# Mutating a nanobody against a head-tail joining protein

The starting design is a 118-residue nanobody modelled against a head-tail joining protein from Nitrospirillum. All structures and binding effects here are computed predictions rather than measurements.

Target: MPDVFDVALDALYADPNMACDGVYTPDGGAPVAVRVVWAQPDRDFSSSNGGGVTARATIARIRTSELPAAARGAALVVDGVPYQVDKPTQPGKRRREWHLELSPL

Starting nanobody: QVQLQESGGGLVQPGGSLRLSCAASGSTVRIYAIGWYRQVPGKERELVATILDIGIKFFADSARGRFTISRGNAKNTVYLQMNNLKPEDTAVYYCWSLIREGSWKVTWGQGTQVTVSS

Predicted complex (target, then binder):
């Protein structure tokens, strides 16, 4: 049976208002077409004190069903704009998504 | 190292067309993406269109339906065909490319002026 959380997650990525097209290219590997949802790093730690306003993470969410592996040093082009993957993580016990910290290229 | 040279800019009347060219030279490294940004003075650069080496294309909403992007027969040249031009398309258009030389790098051209005015 489909997991209701997986169904809801897939619906988020299918929504053209919530997700956009991307291409993930591993270092030395073949590009993979993916859907990307921008995560909001609302934990802007600078806002609690003002002193940390110097950095805001750009985080892309990609389902593990589309991207089984992710690594630092890959390129990710989202809506035609290139980024480098700085830090991949898989939050939560379900591990249904990659969270990729990006720096702009 | 890769060098990019834009050409094809100029003055055109509203409703007209221009074709911009971006020629890449100087290295045999693989070019993973080539695209176009534009900039109006005092504003940030904005994406116009991107084409990947695998043929996938991206367009900004402002360009969709009016502009097309293609790769030339010589493989190192990319064209931006701009149709039904409007005064708000007036900007400096920059070509950029994504390459891998030890690390991912973006290279920018010098820019070509497009002016849409009667």
């Amino acid at each position: 049976m489909p997991d209701v959380f997986d169904v809801a997650l897939d619906a988020l990525y299918a929504d053209p208002n919530m997700a956009c097209d991307g291409v993930y290219t591993p270092d030395g590997g073949a590009p993979v077409a993916v859907r990307v949802v921008w995560a909001q790093p609302d934990r802007d730690f600078s806002s609690s004190n003002g002193g940390g306003v110097t950095a805001r993470a750009t985080i892309a969410r990609i389902r593990t069903s589309e991207l089984p592996a992710a690594a630092r040093g890959a390129a990710l082009v989202v809506d035609g704009v290139p980024y480098q993957v700085d830090k991949p993580t898989q939050p939560g016990k379900r591990r249904r998504e990659w969270h990729l910290e990006l720096s702009p290229l | 190292q890769v060098q990019l040279q834009e050409s094809g800019g100029g003055l055109v009347q509203p409703g007209g067309s221009l074709r911009l060219s971006c020629a890449a030279s100087g290295s045999t490294v693989r070019i993973y993406a080539i695209g176009w940004y534009r900039q109006v003075p005092g504003k940030e650069r904005e994406l116009v269109a991107t084409i990947l080496d695998i043929g996938i294309k991206f367009f900004a909403d402002s360009a969709r339906g009016r502009f097309t992007i293609s790769r030339g027969n010589a493989k190192n040249t990319v064209y931006l065909q701009m149709n039904n031009l409007k005064p708000e398309d007036t900007a400096v258009y920059y070509c950029w490319s994504l390459i891998r030389e030890g690390s991912w790098k973006v290279t920018w051209g010098q820019g070509t002026q497009v002016t849409v005015s009667s």

Numbering runs sequentially along each chain, without an antibody scheme.

The binder lies across several target strands and their loops. Its CDR1 Tyr32 meets target Thr25. In CDR2, Leu52 meets target Val23, Ile54 meets Pro31, Phe58 covers Asp21, Asp79 and Gly80, and Thr50 hydrogen-bonds to the Gly80 backbone. In CDR3, Trp96 and Leu98 rest on target Pro82, Arg100 pairs with Asp27, Trp104 spreads over the patch around Ala74 and Ala75, and Val106 meets Leu105.

Each mutant is made from the running best and compared with it.

## I54N

Q: Is predicted binding gained or reduced with I54N?

A: Gained. CDR2 Ile54 rests against target Pro31, whereas asparagine only grazes Pro31 and Val23. A polar group may suit this lightly engaged spot, though the contacts do not explain the gain. I54N is carried forward.

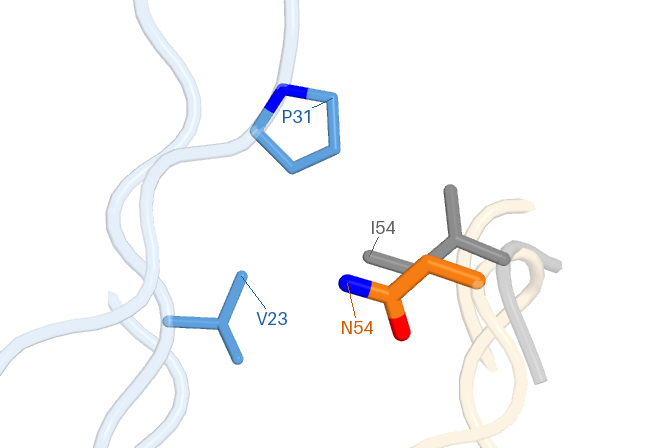
I54N near target Val23 and Pro31, with the old side chain gray, the new one orange and target residues blue. Only one of the repeated predictions is pictured each time, with dashes for its possible hydrogen bonds; the text goes by what most predictions agree on, which may be fewer bonds.

## W104F

Q: Which way does predicted affinity move with W104F?

A: Upward. CDR3 Phe104 keeps tryptophan's contacts with target Thr25, Ala74 and Ala75. It loses Leu105 and lies against Gly73 instead of hydrogen-bonding to its backbone. A compact, nonpolar ring may fit these small residues better. W104F is kept.

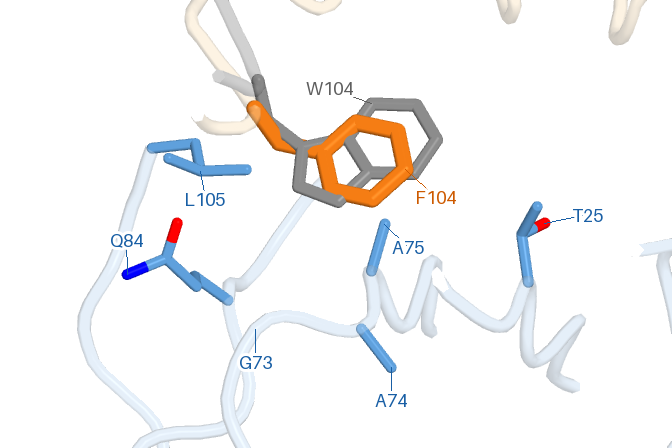
W104F with target Thr25, Gly73, Ala74, Ala75, Gln84 and Leu105.

## L98H, S103D and F104Y

Q: True or false: the L98H, S103D, F104Y mutant is predicted to bind less tightly than the running best.

A: True, by a wide margin, and it cannot be placed reliably. Beforehand, Leu98 meets target Pro82, Ser103 skims Gln84 and Phe104 covers the alanine patch. Added polarity in CDR3 may suit this largely nonpolar surface poorly, but no single mutation can be blamed.

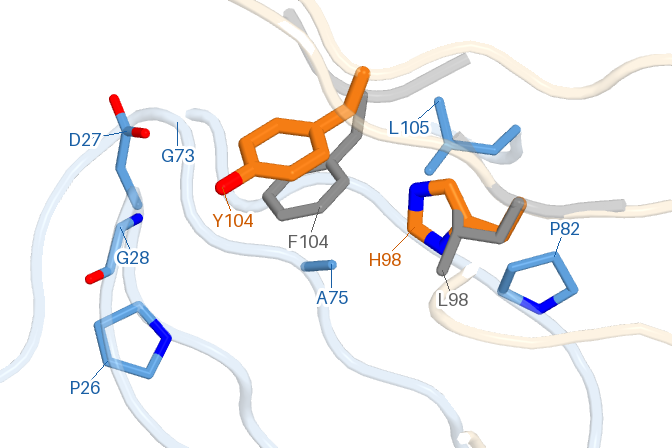
F104Y and L98H laid onto the earlier pose, near target Gly73, Ala75 and Pro82.

## L52Y, L98M and R100Q

Q: May I ask whether L52Y, L98M and R100Q weaken the predicted hold?

A: No, it is about the same. Tyr52 adds target Pro31 to Val23, Met98 shifts from Pro82 to Ala75, and Gln100 trades the Asp27 salt bridge for hydrogen bonds to Asp27 and the Gly28 backbone. Binder Arg30 and Tyr37 gain backbone hydrogen bonds, while Thr50 loses target Gly80 and Ile56 loses Val23. These changes may cancel, and none is kept.

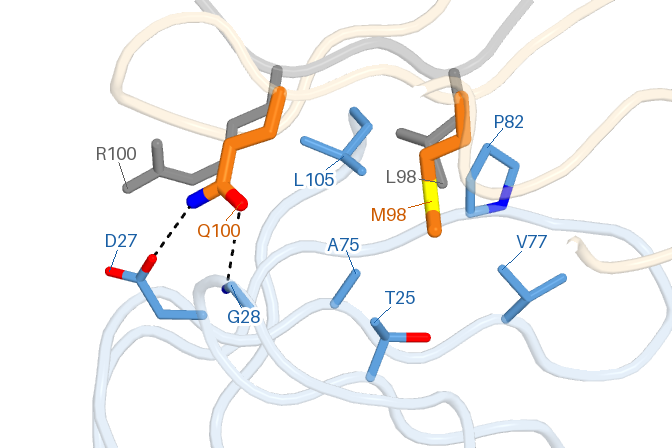
L98M and R100Q near target Asp27, Gly28, Ala75 and Pro82.

## Y32M

Q: Does Y32M bring a gain or a reduction in computed binding?

A: A reduction. Both CDR1 side chains contact target Thr25, so the contacts leave this unexplained. A rigid ring may support it better than flexible methionine. Tyr32 stays.

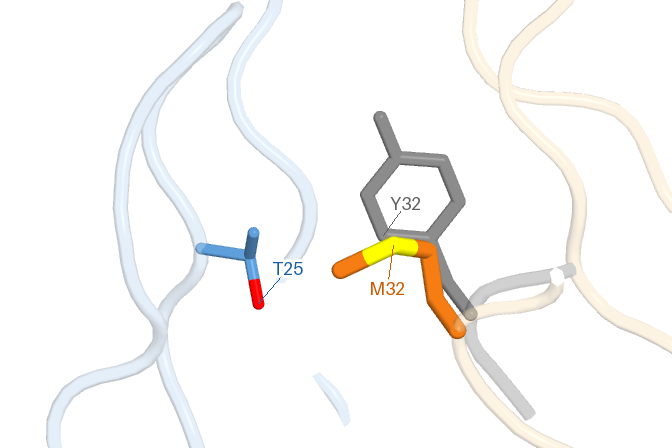
Y32M beside target Thr25.

## I34T, R100N and S103R

Q: Where does modelled affinity go with I34T, R100N and S103R?

A: Up. Asn100 replaces the salt bridge to target Asp27 with a hydrogen bond. CDR1 position 34 stays clear of the target, and Arg103 drops serine's faint touch on Gln84. Binder residues 54, 56 and 58 also shed contacts, so the gain has no obvious source. All three mutations are carried forward.

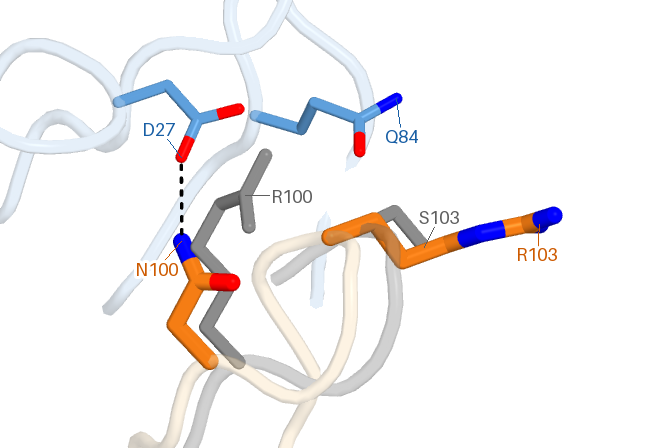
R100N and S103R with target Asp27 and Gln84.

## F58M, N100G and G102L

Q: True or false: F58M, N100G and G102L loosen predicted binding.

A: True, greatly, leaving no dependable binding mode. The mutations remove the ring over target Asp79 and Gly80 and the side chain bonded to Asp27, while adding bulk where Gly102 brushes Asp27. Any could contribute.

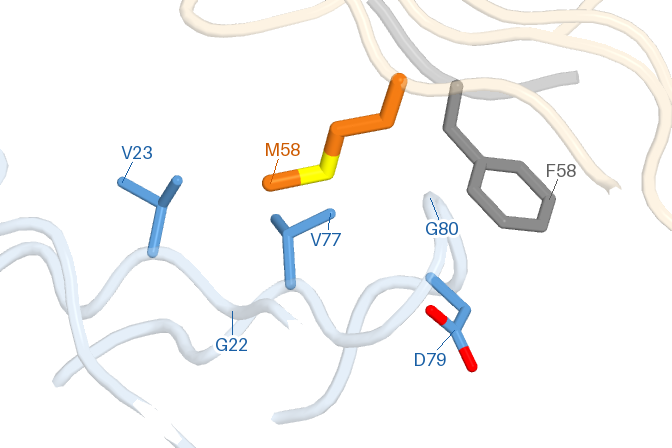
F58M near target Val77, Asp79 and Gly80.

## F58I, G102L and F104T

Q: If I may ask, do F58I, G102L and F104T reduce the modelled grip?

A: Yes, sharply, and the binder's placement becomes uncertain. The rings covering target Asp79 and Gly80 and the alanine patch both give way to smaller, branched side chains that probably cover less. Leu102 may also strain a loop suited to glycine.

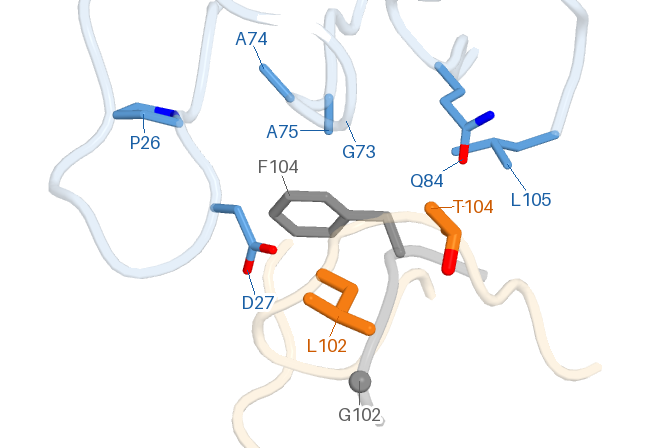
F104T and G102L laid onto the earlier pose, near target Asp27, Ala74 and Ala75.

## R30Y, T50K and D53F

Q: Is binding expected to rise or fall with R30Y, T50K and D53F?

A: It falls steeply, with no trustworthy complex. Arg30 only grazes target Pro31, and Asp53 has no lasting contact. Thr50 bonds to the target's Gly80 backbone, where a long, charged lysine may not fit, though its effect is not isolated.

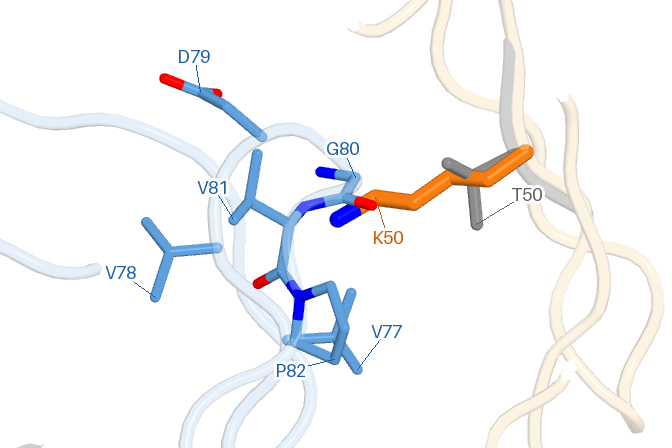
T50K laid onto the earlier pose, near target Asp79, Gly80 and Val81.

## N54I

Q: In which direction does N54I move computed affinity?

A: Downward. Isoleucine restores fuller contact with target Pro31, yet asparagine again does better, consistent with the first mutant. More contact need not mean better predicted binding. Asn54 stays.

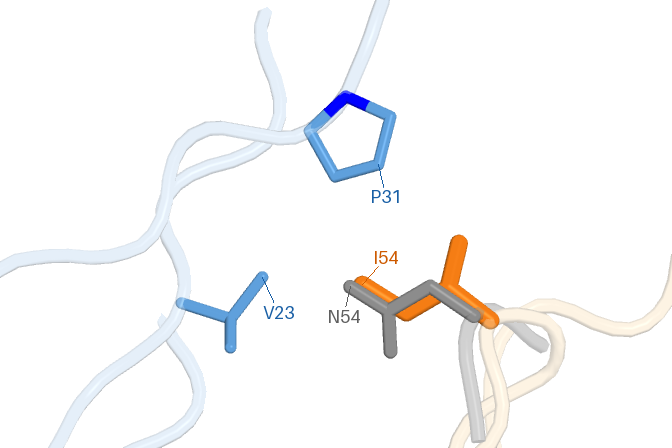
N54I with target Val23 and Pro31.

## I56L

Q: True or false: the I56L mutant is predicted to bind less tightly.

A: False; the two are roughly equal. CDR2 Ile56 skims target Val23, and leucine skims Val23 and Asp21. Such marginal contact probably makes branching unimportant. Ile56 stays.

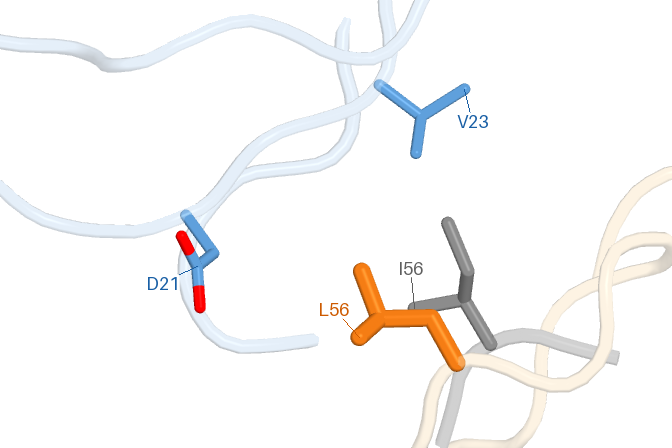
I56L with target Asp21 and Val23.

## N54I, K105R and V106L

Q: Might I ask if N54I, K105R and V106L lessen the predicted hold?

A: No, it becomes firmer. Ile54 settles against target Pro31, and binder Arg105, like lysine, just brushes target Leu105. Leu106 keeps valine's contacts with target Pro82 and Leu105, perhaps filling that nonpolar space better, and framework Leu47 gains target Val81. Since N54I alone is unfavorable, the CDR3 changes probably supply the benefit. All three are kept.

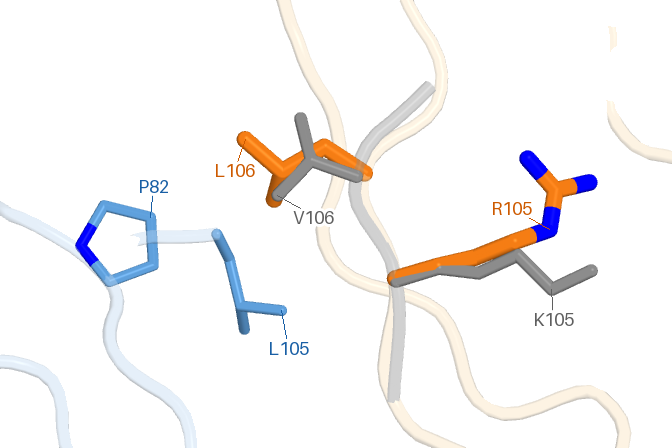
V106L and K105R with target Pro82 and Leu105.

## I56L on the updated design

Q: Is predicted binding now gained or reduced with I56L?

A: Neither; it is essentially unchanged. Both side chains only graze target Val23, and binder Ile54 picks up Val23 without evident benefit. Ile56 again stays.

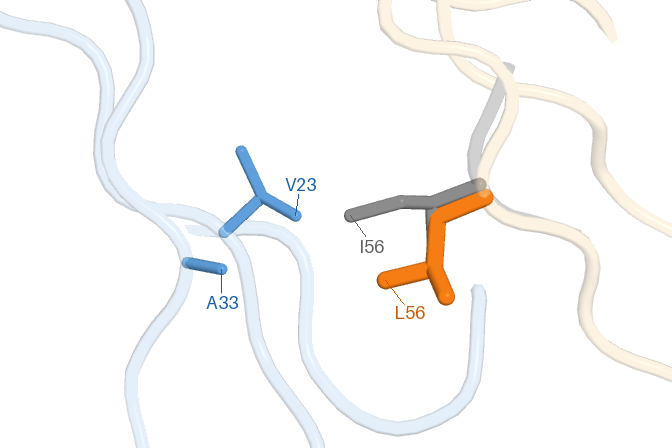
I56L with target Val23 and Ala33.

## L98W

Q: Which way does L98W shift expected affinity?

A: Far downward, with no reliable placement. Leu98 now touches target Ala75, Val77 and Leu105 only lightly, but light contact does not guarantee spare room. Tryptophan's bulk probably crowds the interface or distorts CDR3. Leu98 stays.

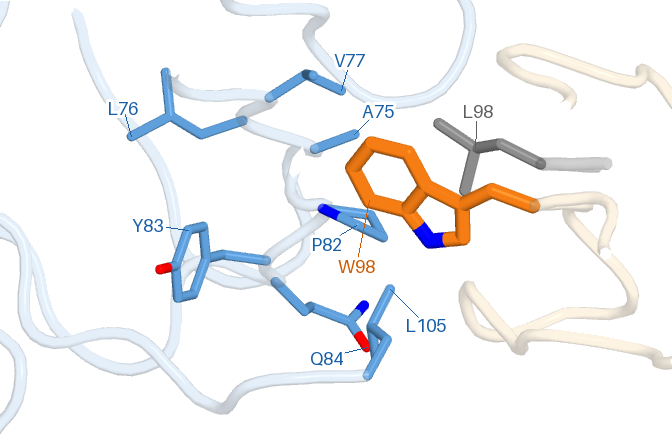
L98W near target Ala75, Val77, Pro82 and Leu105.

## T50L, I54M and L106R

Q: True or false: T50L, I54M and L106R weaken modelled binding.

A: True, severely. Leu50 still meets target Gly80 but lacks the hydroxyl to bond with it. Met54 keeps Pro31, and Arg106 keeps Pro82 and Leu105 while adding a hydrogen bond to the latter's backbone. Binder Ile56 and Phe104 gain contacts, and Leu47 loses target Val81. The lost Gly80 bond and a charge against nonpolar residues are plausible costs.

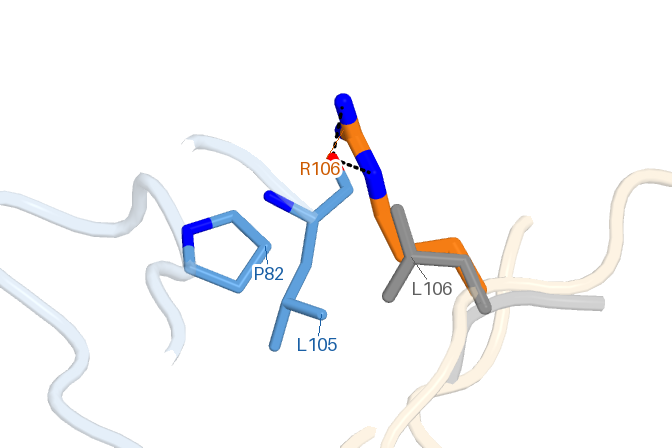
L106R with target Pro82 and Leu105.

## R30Y, T50Q and N100H

Q: Would you mind saying whether R30Y, T50Q and N100H reduce the computed hold?

A: They do, heavily, and the docking becomes uncertain. Besides replacing Arg30 near target Pro31, they enlarge the side chains bonded to Gly80 and Asp27. Glutamine and histidine can hydrogen-bond, but perhaps not with the required geometry.

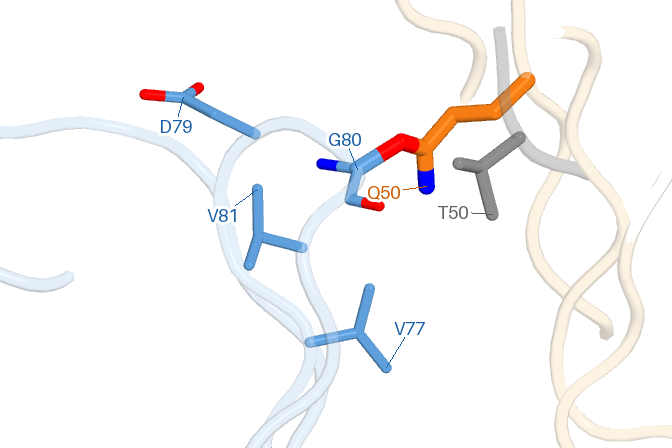
T50Q near target Asp79, Gly80 and Val81.

## R30S, F58L and L98R

Q: Is predicted binding improved or reduced by R30S, F58L and L98R?

A: Greatly reduced, with no credible arrangement. Ser30 shortens a side chain near target Pro31, Leu58 removes the ring over Asp21, Asp79 and Gly80, and Arg98 brings charge toward Ala75, Val77 and Leu105. The latter two seem likelier causes, but neither is isolated.

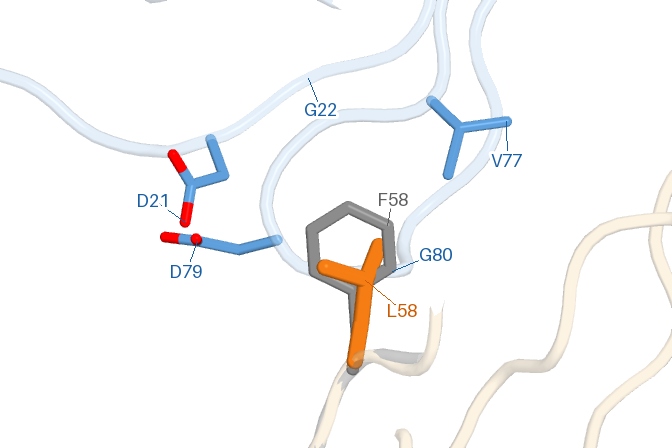
F58L laid onto the earlier pose, near target Asp21, Asp79 and Gly80.

## What the target wants from a binder

The overall best carries I34T, R100N, S103R, W104F, K105R and V106L, with position 54 back at isoleucine. It is predicted to bind far better than the start, through a confidently modelled interface.

Final nanobody: QVQLQESGGGLVQPGGSLRLSCAASGSTVRIYATGWYRQVPGKERELVATILDIGIKFFADSARGRFTISRGNAKNTVYLQMNNLKPEDTAVYYCWSLINEGRFRLTWGQGTQVTVSS

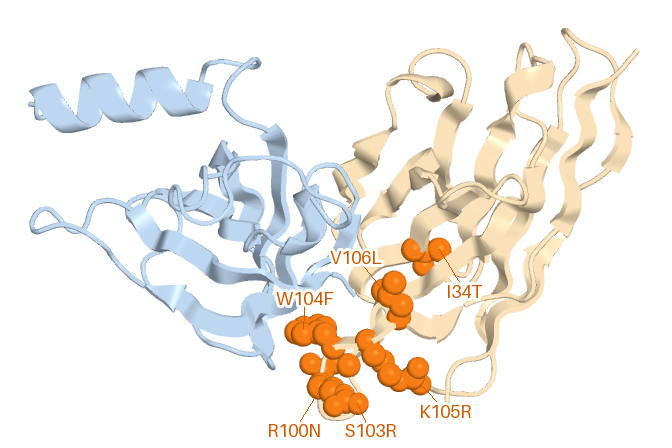
The final complex, with the target pale blue, the binder pale orange and side chains differing from the start as orange spheres.

The predictions favor aromatic rings on the target's small residues: phenylalanine over tryptophan at binder position 104, against Thr25, Ala74 and Ala75, and tyrosine over methionine at 32, against Thr25. Binder Phe58 over target Asp79 and Gly80 also looks worth keeping, although it is only ever replaced in combinations.

The favored design has short polar side chains for its hydrogen bonds: Thr50 to the target's Gly80 backbone and Asn100 to Asp27, where a salt bridge appears unnecessary. Nonpolar binder residues complete the interface, with Leu47 on target Gly80 and Val81, Leu52 on Val23, and Trp96 and Leu106 on Pro82. Position 56 accepts isoleucine or leucine, and asparagine beats isoleucine at 54 whenever that change is made alone.

The predictions argue against tryptophan at binder position 98. Less certainly, because the evidence comes from combined mutations, they discourage larger side chains at 50 and 102, charge at 98 or 106, and losing the rings at 58 and 104.